# Computed mutations at the interface of a nanobody and a DUF2442 domain-containing protein

The target is a DUF2442 domain-containing protein, and the 83-residue chain used here may be one domain of a longer protein.

Target sequence: MIPRIKSLSDRDDYKLEVLFDDGKKVLYDVMDDIKTLESFKDLVNIHGLWKQYSLDKSRTCVFWNDFIDLASDSIYEYGNPLA

The site combines strand residues such as Cys61, Phe63, Asp69 and Ala71 with the helical residues Asp73 and Glu77, and adds Ile2, Asp56, Asp66 and Phe67 from loops. It is therefore a surface of exposed hydrophobic side chains interspersed with acidic ones. The binder is a nanobody, numbered sequentially along the chain shown.

Starting binder sequence: EVQLQASGGGLVQAGGSLRLSCAASGRTDSIRRIAWFRQAPGKEREFVTAILWLSGRTSYTDSVKGRFTISRDNAKNTVYLEMNSLKPEDTAVYYCATNVYLYSSGVLSPESYAYWGQGTQVTVSS

Predicted structure:
Amino acid sequence: MIPRIKSLSDRDDYKLEVLFDDGKKVLYDVMDDIKTLESFKDLVNIHGLWKQYSLDKSRTCVFWNDFIDLASDSIYEYGNPLA
Amino acid sequence: EVQLQASGGGLVQAGGSLRLSCAASGRTDSIRRIAWFRQAPGKEREFVTAILWLSGRTSYTDSVKGRFTISRDNAKNTVYLEMNSLKPEDTAVYYCATNVYLYSSGVLSPESYAYWGQGTQVTVSS
């Protein structure tokens, strides 16, 4: 089952704090993706883009635009647990 | 594993239309995104369009926007590419590919896709 995001918020250091429906909470570092994926470099290079994320209707994908998105299972599996 | 079968290619006159299909089988519960790439002779594979499996969000390369439409039928595990107003420049082998969960977040690069179908030839005569 693909974990569903209940809520999320950004931090200034390119981190997302994410709460899942099952109660797991993680701090996910998007900088790892920025370093490895060319399209993700726009999150740093385009002023204001980092803050303009949305959660899709299925609550399984965080997206900034058509070419920059992040799956909830990656956040769930690779995020640092907070609670 | 996911197996992909692309079909629907053919020969058409410029201005014509074609519909491609990409049928998925195997571990279809792992599918995150299905994308179409194309490869013209002597060129590298290039991104054409993609659709997120669960949400239905779509993306298109600029040269096909307004002419191509990607859609999905989750009950049949199949993605369709409706190609309208075809141009000779659209001539290529078209491939469908899938990005699966816990694999990669990339959209545009072929390296971001774990499983690939056999290509289907699209030829647009002038």

In the starting model, binder Arg32 and Arg33 (CDR1) form salt bridges with target Asp69, and Arg57 (CDR2) forms one with Asp66. In CDR3, Tyr101 and Leu102 lie against the helix around Asp73, while Val107 and Leu108 cover Phe67. Framework residue Phe47 also touches Phe67. Every structure and every outcome below is computed, based on a model's own scoring of the interface; nothing has been measured in a laboratory.

Each candidate is built on the current lead, which at first is the starting binder.

1. The first candidate carries Leu108→Phe. It would seem that this mutation leaves predicted affinity for the target much lower, and the starting binder remains the current lead. Leu108, in CDR3, rests against target Phe67. With Phe the model no longer settles on a confident placement, so no new contact can be described. Phe is also hydrophobic, so the likelier difficulty is its larger, aromatic side chain.

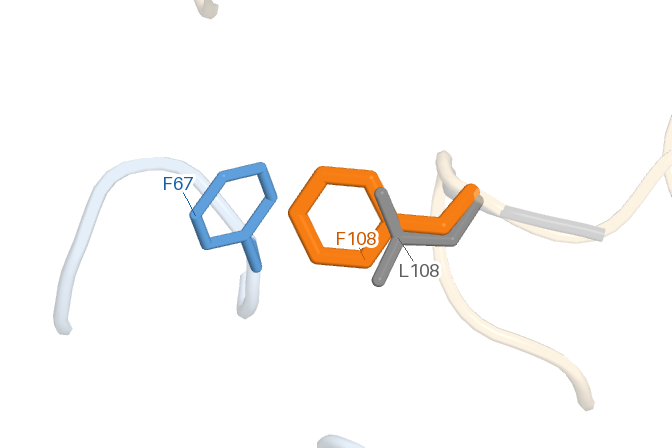
Binder Leu108→Phe near target Phe67, modelled on the earlier design's pose, with the old side chain gray, the new one orange and target residues blue. Throughout, dashed lines are the polar contacts of just the one model drawn; the text counts only contacts that most of the models share.

2. The next candidate is Ser59→His/Leu102→Ile. The pair is likely a severe setback by prediction, and the lead is unchanged. Ser59 (CDR2) touches target Asp66; Leu102 (CDR3) packs against Asp73 and Glu77, and its backbone hydrogen-bonds to Asp73. Neither replacement has a trustworthy modelled position. His is bulkier than Ser, and Ile differs from Leu in shape, so either change may disturb the fit; the pair does not show which.

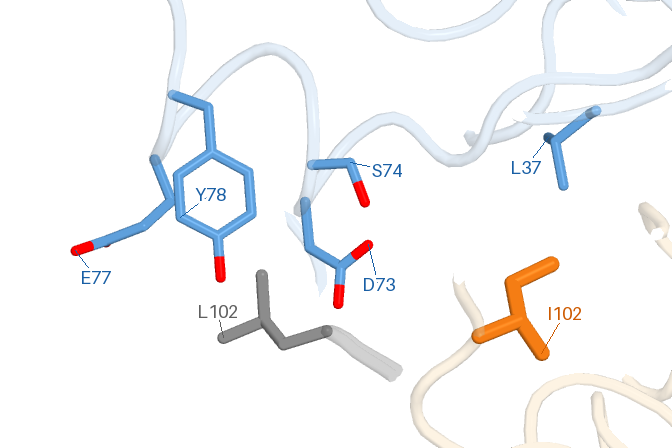
Binder Leu102→Ile, modelled on the earlier design's pose, with target Leu37, Asp73, Ser74, Glu77 and Tyr78.

3. This candidate has one mutation, Arg57→Ile. The variant is predicted to be a far weaker binder than the current lead, which stays in place. Arg57, in CDR2, does two jobs: it packs on target Phe63 and forms a salt bridge with Asp66. Ile could serve the hydrophobic neighbor but has no charge to offer the acid, which probably accounts for the loss. The model gives no dependable pose for it.

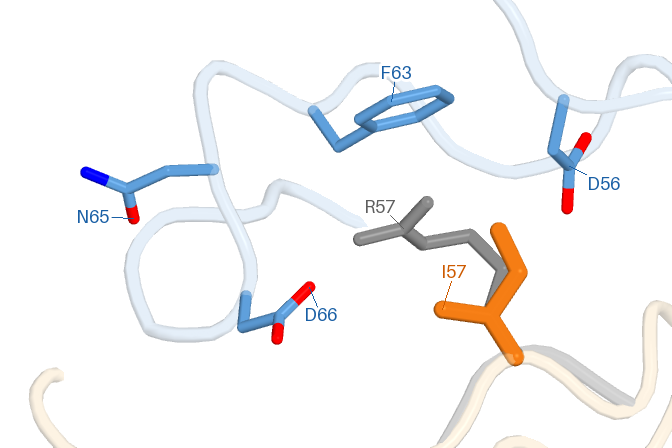
Binder Arg57→Ile, modelled on the earlier design's pose, with target Asp56, Phe63, Asn65 and Asp66.

4. The same position is tested again with Arg57→Asn. Predicted binding to the target is again badly impaired, and the lead stands. Asn is polar, unlike Ile, but it is uncharged and much shorter than Arg. It therefore cannot replace the salt bridge to target Asp66, and it probably covers Phe63 less well. Here too, the interface is not modelled with confidence.

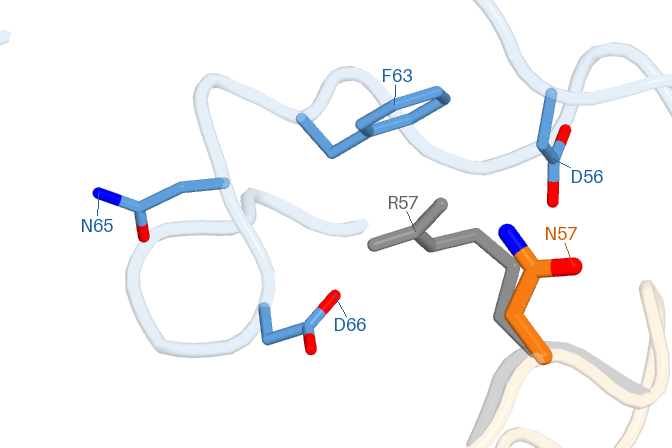
Binder Arg57→Asn, modelled on the earlier design's pose, with target Asp56, Phe63, Asn65 and Asp66.

5. Three mutations come together here: Ser59→Gln/Leu102→Ile/Leu108→Thr. Once they are introduced, the binder is predicted to become much weaker, and the lead is kept. The original residues touch target Asp66, the Asp73 and Glu77 pair, and Phe67, respectively. The contacts of the replacements remain unresolved. Thr is smaller and more polar than Leu, so it may cover Phe67 less well, but the loss cannot be assigned to one mutation.

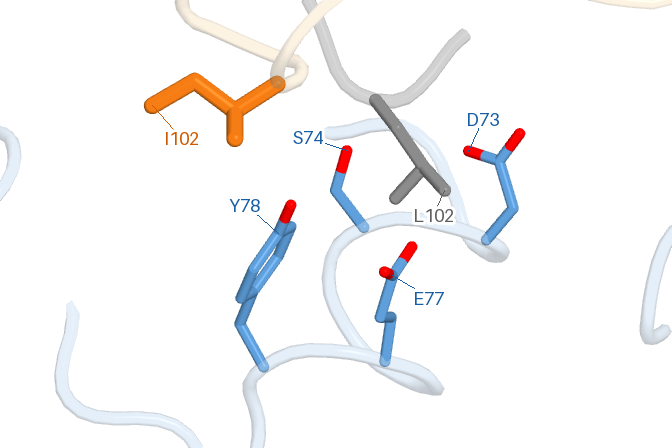
Binder Leu102→Ile with target Asp73, Ser74, Glu77 and Tyr78.

6. This candidate is Tyr101→His/Ser104→Asp, both in CDR3. Our model estimated that the pair greatly diminished binding, and the lead does not change. Tyr101 packs on target Ile2, Ala71 and Asp73, whereas Ser104 has only marginal contact with Leu37. His is a smaller ring than Tyr and may cover less of that surface. Asp adds negative charge to a binder facing an acidic site, but the two effects are not separated, and no reliable pose is available.

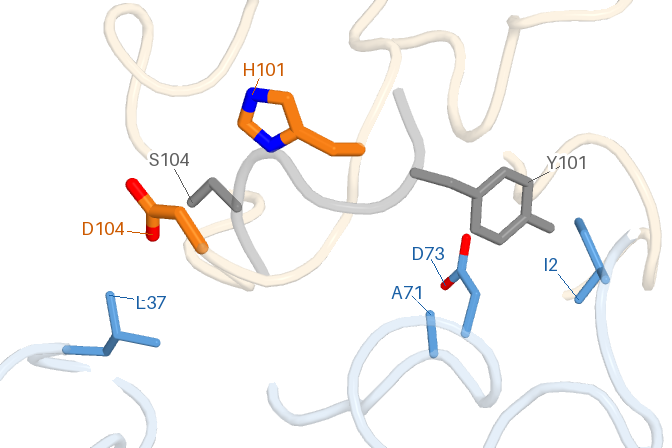
Binder Tyr101→His and Ser104→Asp with target Ile2, Leu37, Ala71 and Asp73.

7. In CDR1, the candidate is Arg32→Tyr/Arg33→Lys. It would seem that this pair leaves predicted affinity lower, a plain loss rather than a drastic one, and the lead is retained. Both arginines form salt bridges with target Asp69, and Arg32 also packs on Ala71. Tyr gives up one positive charge while Lys keeps the other. With no confident model of the new contacts, it is unclear which mutation matters more.

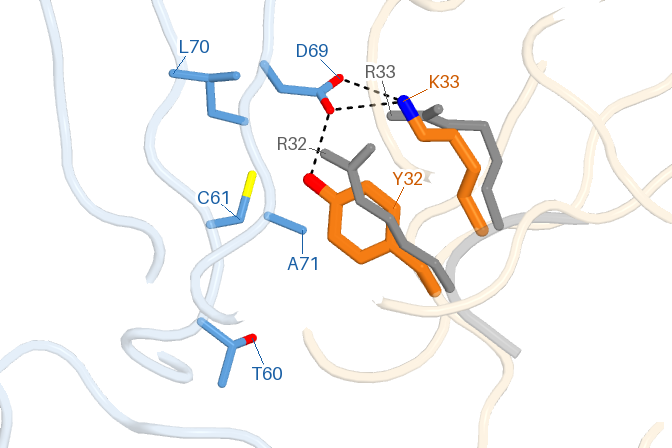
Binder Arg32→Tyr and Arg33→Lys with target Thr60, Cys61, Asp69, Leu70 and Ala71.

8. The candidate Ser55→Phe/Thr58→Ile/Leu102→Val is likely a large setback by prediction, so the lead carries on unchanged. Ser55 touches target Asp56, Thr58 only grazes Asp66, and Leu102 sits against Asp73 and Glu77. Phe and Ile place hydrophobic side chains near acidic residues, a plausible mismatch, while Val is smaller than Leu. The model commits to no clear arrangement, and the three contributions stay entangled.

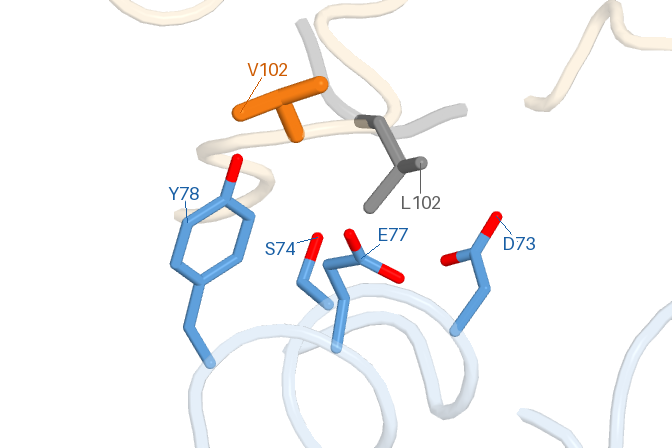
Binder Leu102→Val with target Asp73, Ser74, Glu77 and Tyr78.

9. The next candidate is Arg32→Tyr/Ser59→Ala/Tyr101→Arg. This variant is predicted to be a far stronger binder than the current lead and replaces it. Tyr32 exchanges a salt bridge for a hydrogen bond to target Asp69 and still packs on Ala71. Ala59 touches Asp66 and Phe67. Arg101 keeps Ile2 and Asp73, adding a salt bridge to Asp73 and a hydrogen bond to the backbone of Thr60. The backbone bond from Leu102 to Asp73 disappears. The new charge pairing at Asp73 probably helps, but the gain belongs to the trio.

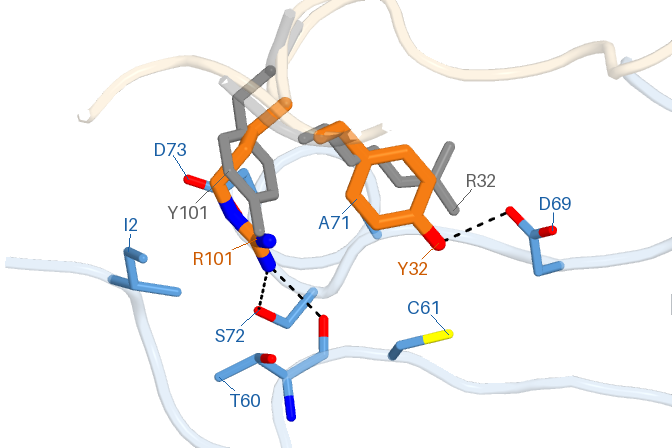
Binder Arg32→Tyr and Tyr101→Arg with target Ile2, Thr60, Cys61, Asp69, Ala71, Ser72 and Asp73.

10. Built on that new lead, this candidate is Tyr32→Ile/Arg101→Tyr/Ser105→Ile. Predicted binding to the target is strongly impaired, and the lead holds. Ile32 cannot make the side-chain hydrogen bond that Tyr32 gives target Asp69, and Tyr101 has no positive charge for Asp73. Ser105, which had packed on Leu37, becomes larger and hydrophobic. The lost polar pairings are a reasonable explanation, though the new pose is uncertain and the mutations are not tested apart.

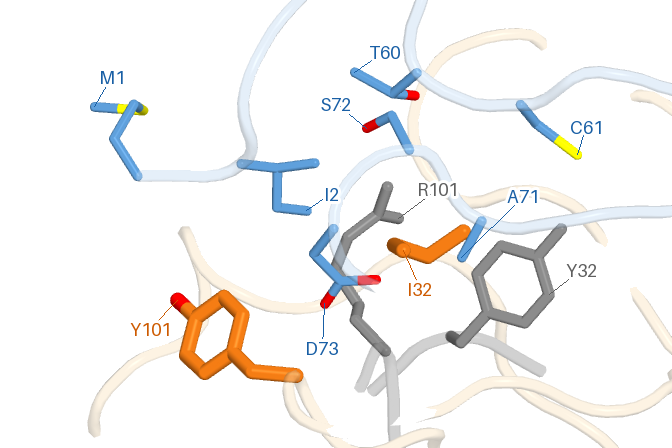
Binder Arg101→Tyr and Tyr32→Ile with target Met1, Ile2, Thr60, Cys61, Ala71, Ser72 and Asp73.

11. Two CDR3 mutations follow, Val107→Ile/Ser112→Glu. Once they are introduced, the binder is predicted to become tighter, and this version becomes the current lead. Ile107 stays on target Phe67, where its slightly larger hydrophobic side chain may give better cover. Position 112, previously without a steady contact, now packs on Leu37 through Glu. Unchanged Leu108 also gains contact with Ser39. The model does not reveal how the benefit divides between the two mutations.

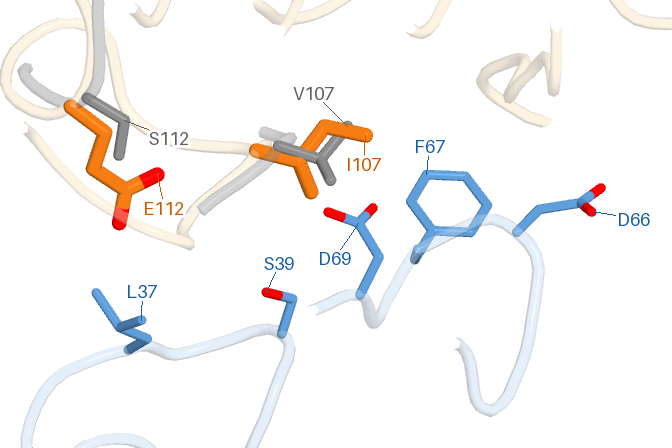
Binder Val107→Ile and Ser112→Glu with target Leu37, Ser39, Asp66, Phe67 and Asp69.

12. This candidate has the single mutation Ser55→Asn, in CDR2. Our model estimated that it boosted binding, and it is carried forward as the lead. Ser55 had merely packed against target Asp56; Asn55 forms a hydrogen bond to it. A polar amide beside an acidic side chain is a sensible match, and because nothing else is mutated, the predicted gain can be credited to this position.

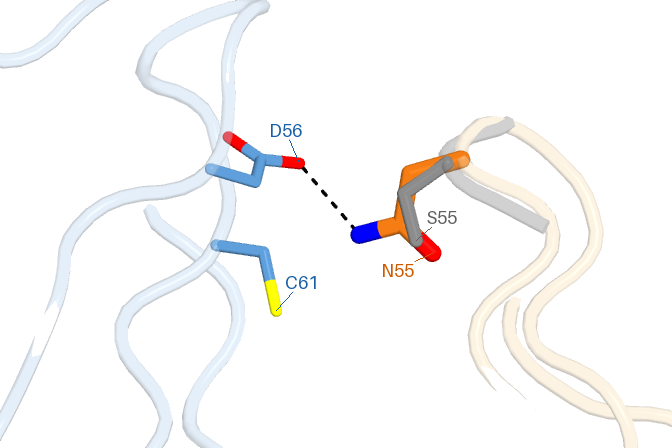
Binder Ser55→Asn with target Asp56 and Cys61.

13. Position 32 is now examined alone, with Tyr32→Ser. It would seem that the mutation leaves predicted affinity far lower, and the lead keeps Tyr32. That Tyr both hydrogen-bonds to target Asp69 and packs on Asp69 and Ala71. Ser retains a hydroxyl group but lacks the aromatic ring, so lost packing is the likely cause. The model finds no secure placement for the variant.

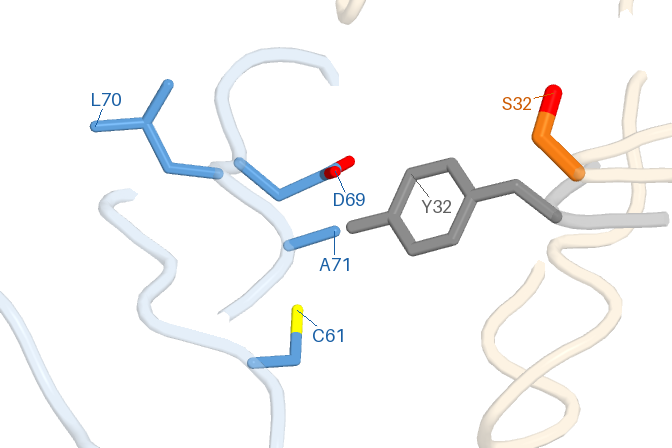
Binder Tyr32→Ser with target Cys61, Asp69, Leu70 and Ala71.

14. The candidate Ala59→Leu/Leu108→Arg is likely a major setback by prediction, leaving the lead as it was. Ala59 sits against target Asp66 and Phe67, and Leu108 against Glu38, Ser39 and Phe67. Leu59 is much bulkier than Ala, while Arg108 puts a charge where a hydrophobic side chain had covered Phe67. Either could upset the packing, but neither is isolated, and their contacts cannot be read with confidence.

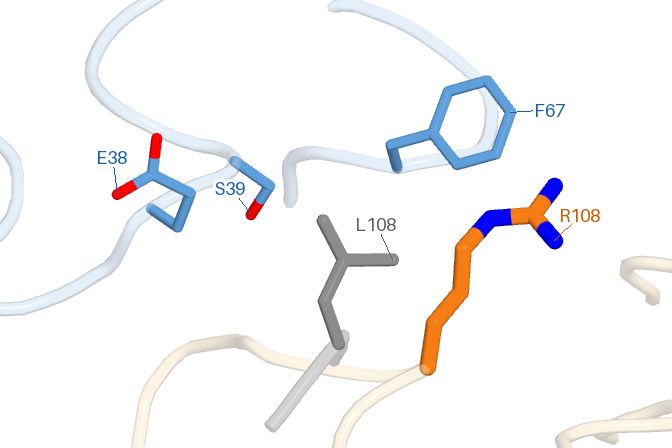
Binder Leu108→Arg with target Glu38, Ser39 and Phe67.

15. Two arginines change in Arg57→Lys/Arg101→Lys. The variant is predicted to be a weaker binder than the current lead, which survives. Lys57 still packs on target Phe63, but hydrogen bonds to the backbones of Asn65 and Asp66 replace its salt bridge with Asp66. Lys101 loses the salt bridge to Asp73 and only skims Ile2 and Asp73. Leu108 also loses Glu38. Positive charge alone is apparently not enough, though the two positions share the blame.

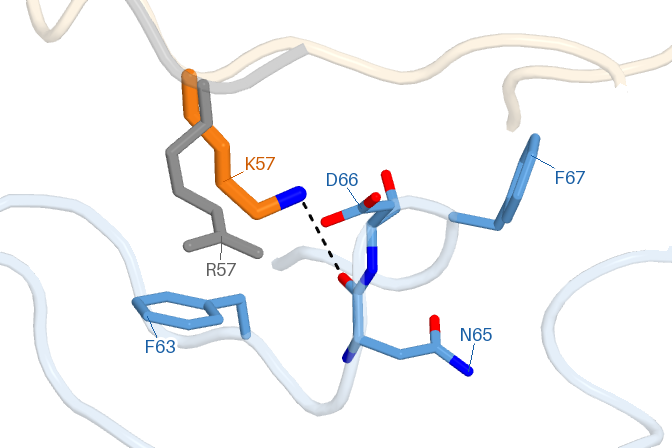
Binder Arg57→Lys with target Phe63, Asn65, Asp66 and Phe67.

16. The last candidate is Leu54→Phe/Gly106→Ser. Predicted binding to the target is severely impaired, so the lead is not replaced. Yet Phe54 now packs on target Ile2, and Ser106 packs on Leu37 and hydrogen-bonds to both the side chain and backbone of Ser39. Elsewhere, the backbone bond of Leu102 moves from Tyr78 to Ser74, Ser104 gains a hydrogen bond to Asp33, Ser105 leaves Phe40 and Leu108 leaves Glu38. These contacts do not explain so large a loss.

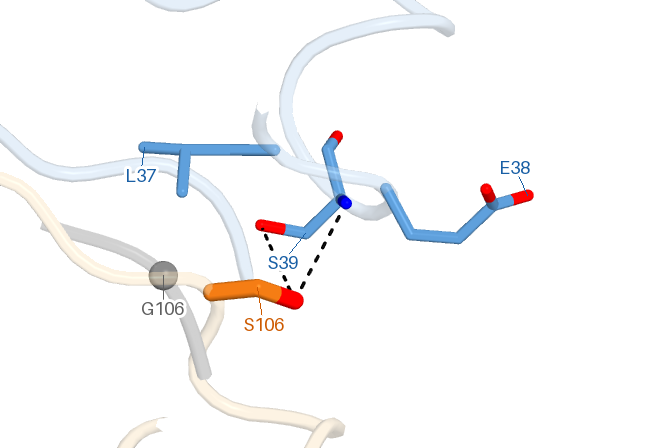
Binder Gly106→Ser with target Leu37, Glu38 and Ser39.

The best design overall is therefore the lead established by Ser55→Asn. It also carries Arg32→Tyr, Ser59→Ala, Tyr101→Arg, Val107→Ile and Ser112→Glu, and it is predicted to bind far better than the starting binder.

Final binder sequence: EVQLQASGGGLVQAGGSLRLSCAASGRTDSIYRIAWFRQAPGKEREFVTAILWLNGRTAYTDSVKGRFTISRDNAKNTVYLEMNSLKPEDTAVYYCATNVRLYSSGILSPEEYAYWGQGTQVTVSS

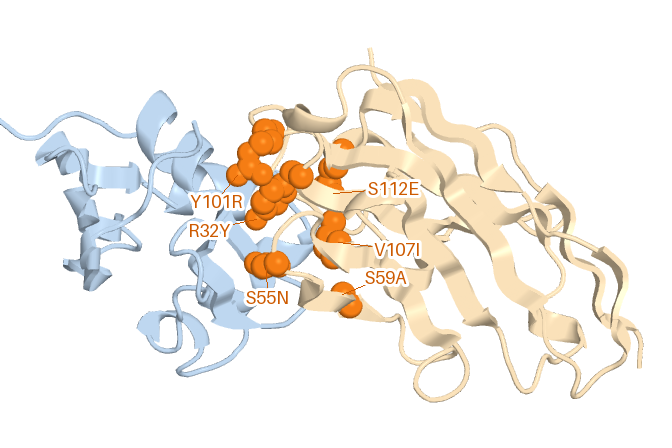
The whole final complex, with the target pale blue, the binder pale orange and the side chains that differ from the start shown as orange spheres.

What this target wants, as far as the predictions go, is a binder that answers its acidic residues while covering the hydrophobic ones between them. The clearest case is binder position 57, where Arg is favored: it pairs with target Asp66 and covers Phe63. Ile and Asn each fare far worse alone, and Lys fares worse in a pair. Position 32 favors Tyr over Ser in a direct comparison, consistent with a need for both packing and a hydrogen bond at Asp69. Position 55 favors a small polar side chain, with Asn preferred to Ser beside Asp56.

Other preferences are less certain because the mutations came in groups. Arg at 101 suits Asp73, and neither Tyr nor Lys there accompanies a gain over the Arg-bearing lead. Ala at 59 belongs to the best design, whereas His, Gln and Leu appear only in losing combinations. Leu at 102 is likewise safer than Ile or Val, and Arg at 33 is worth keeping opposite Asp69. Around Phe67, the predictions favor Ile at 107 and Leu at 108; Phe at 108 fails alone, and Thr and Arg fail in company. Glu at 112 is acceptable beside Leu37, but its own contribution is unknown.

The predictions advise against removing the Arg at 57, trimming Tyr32 or enlarging Leu108 to Phe. They also counsel caution with Leu54 and Gly106, since added contacts there did not bring stronger predicted binding.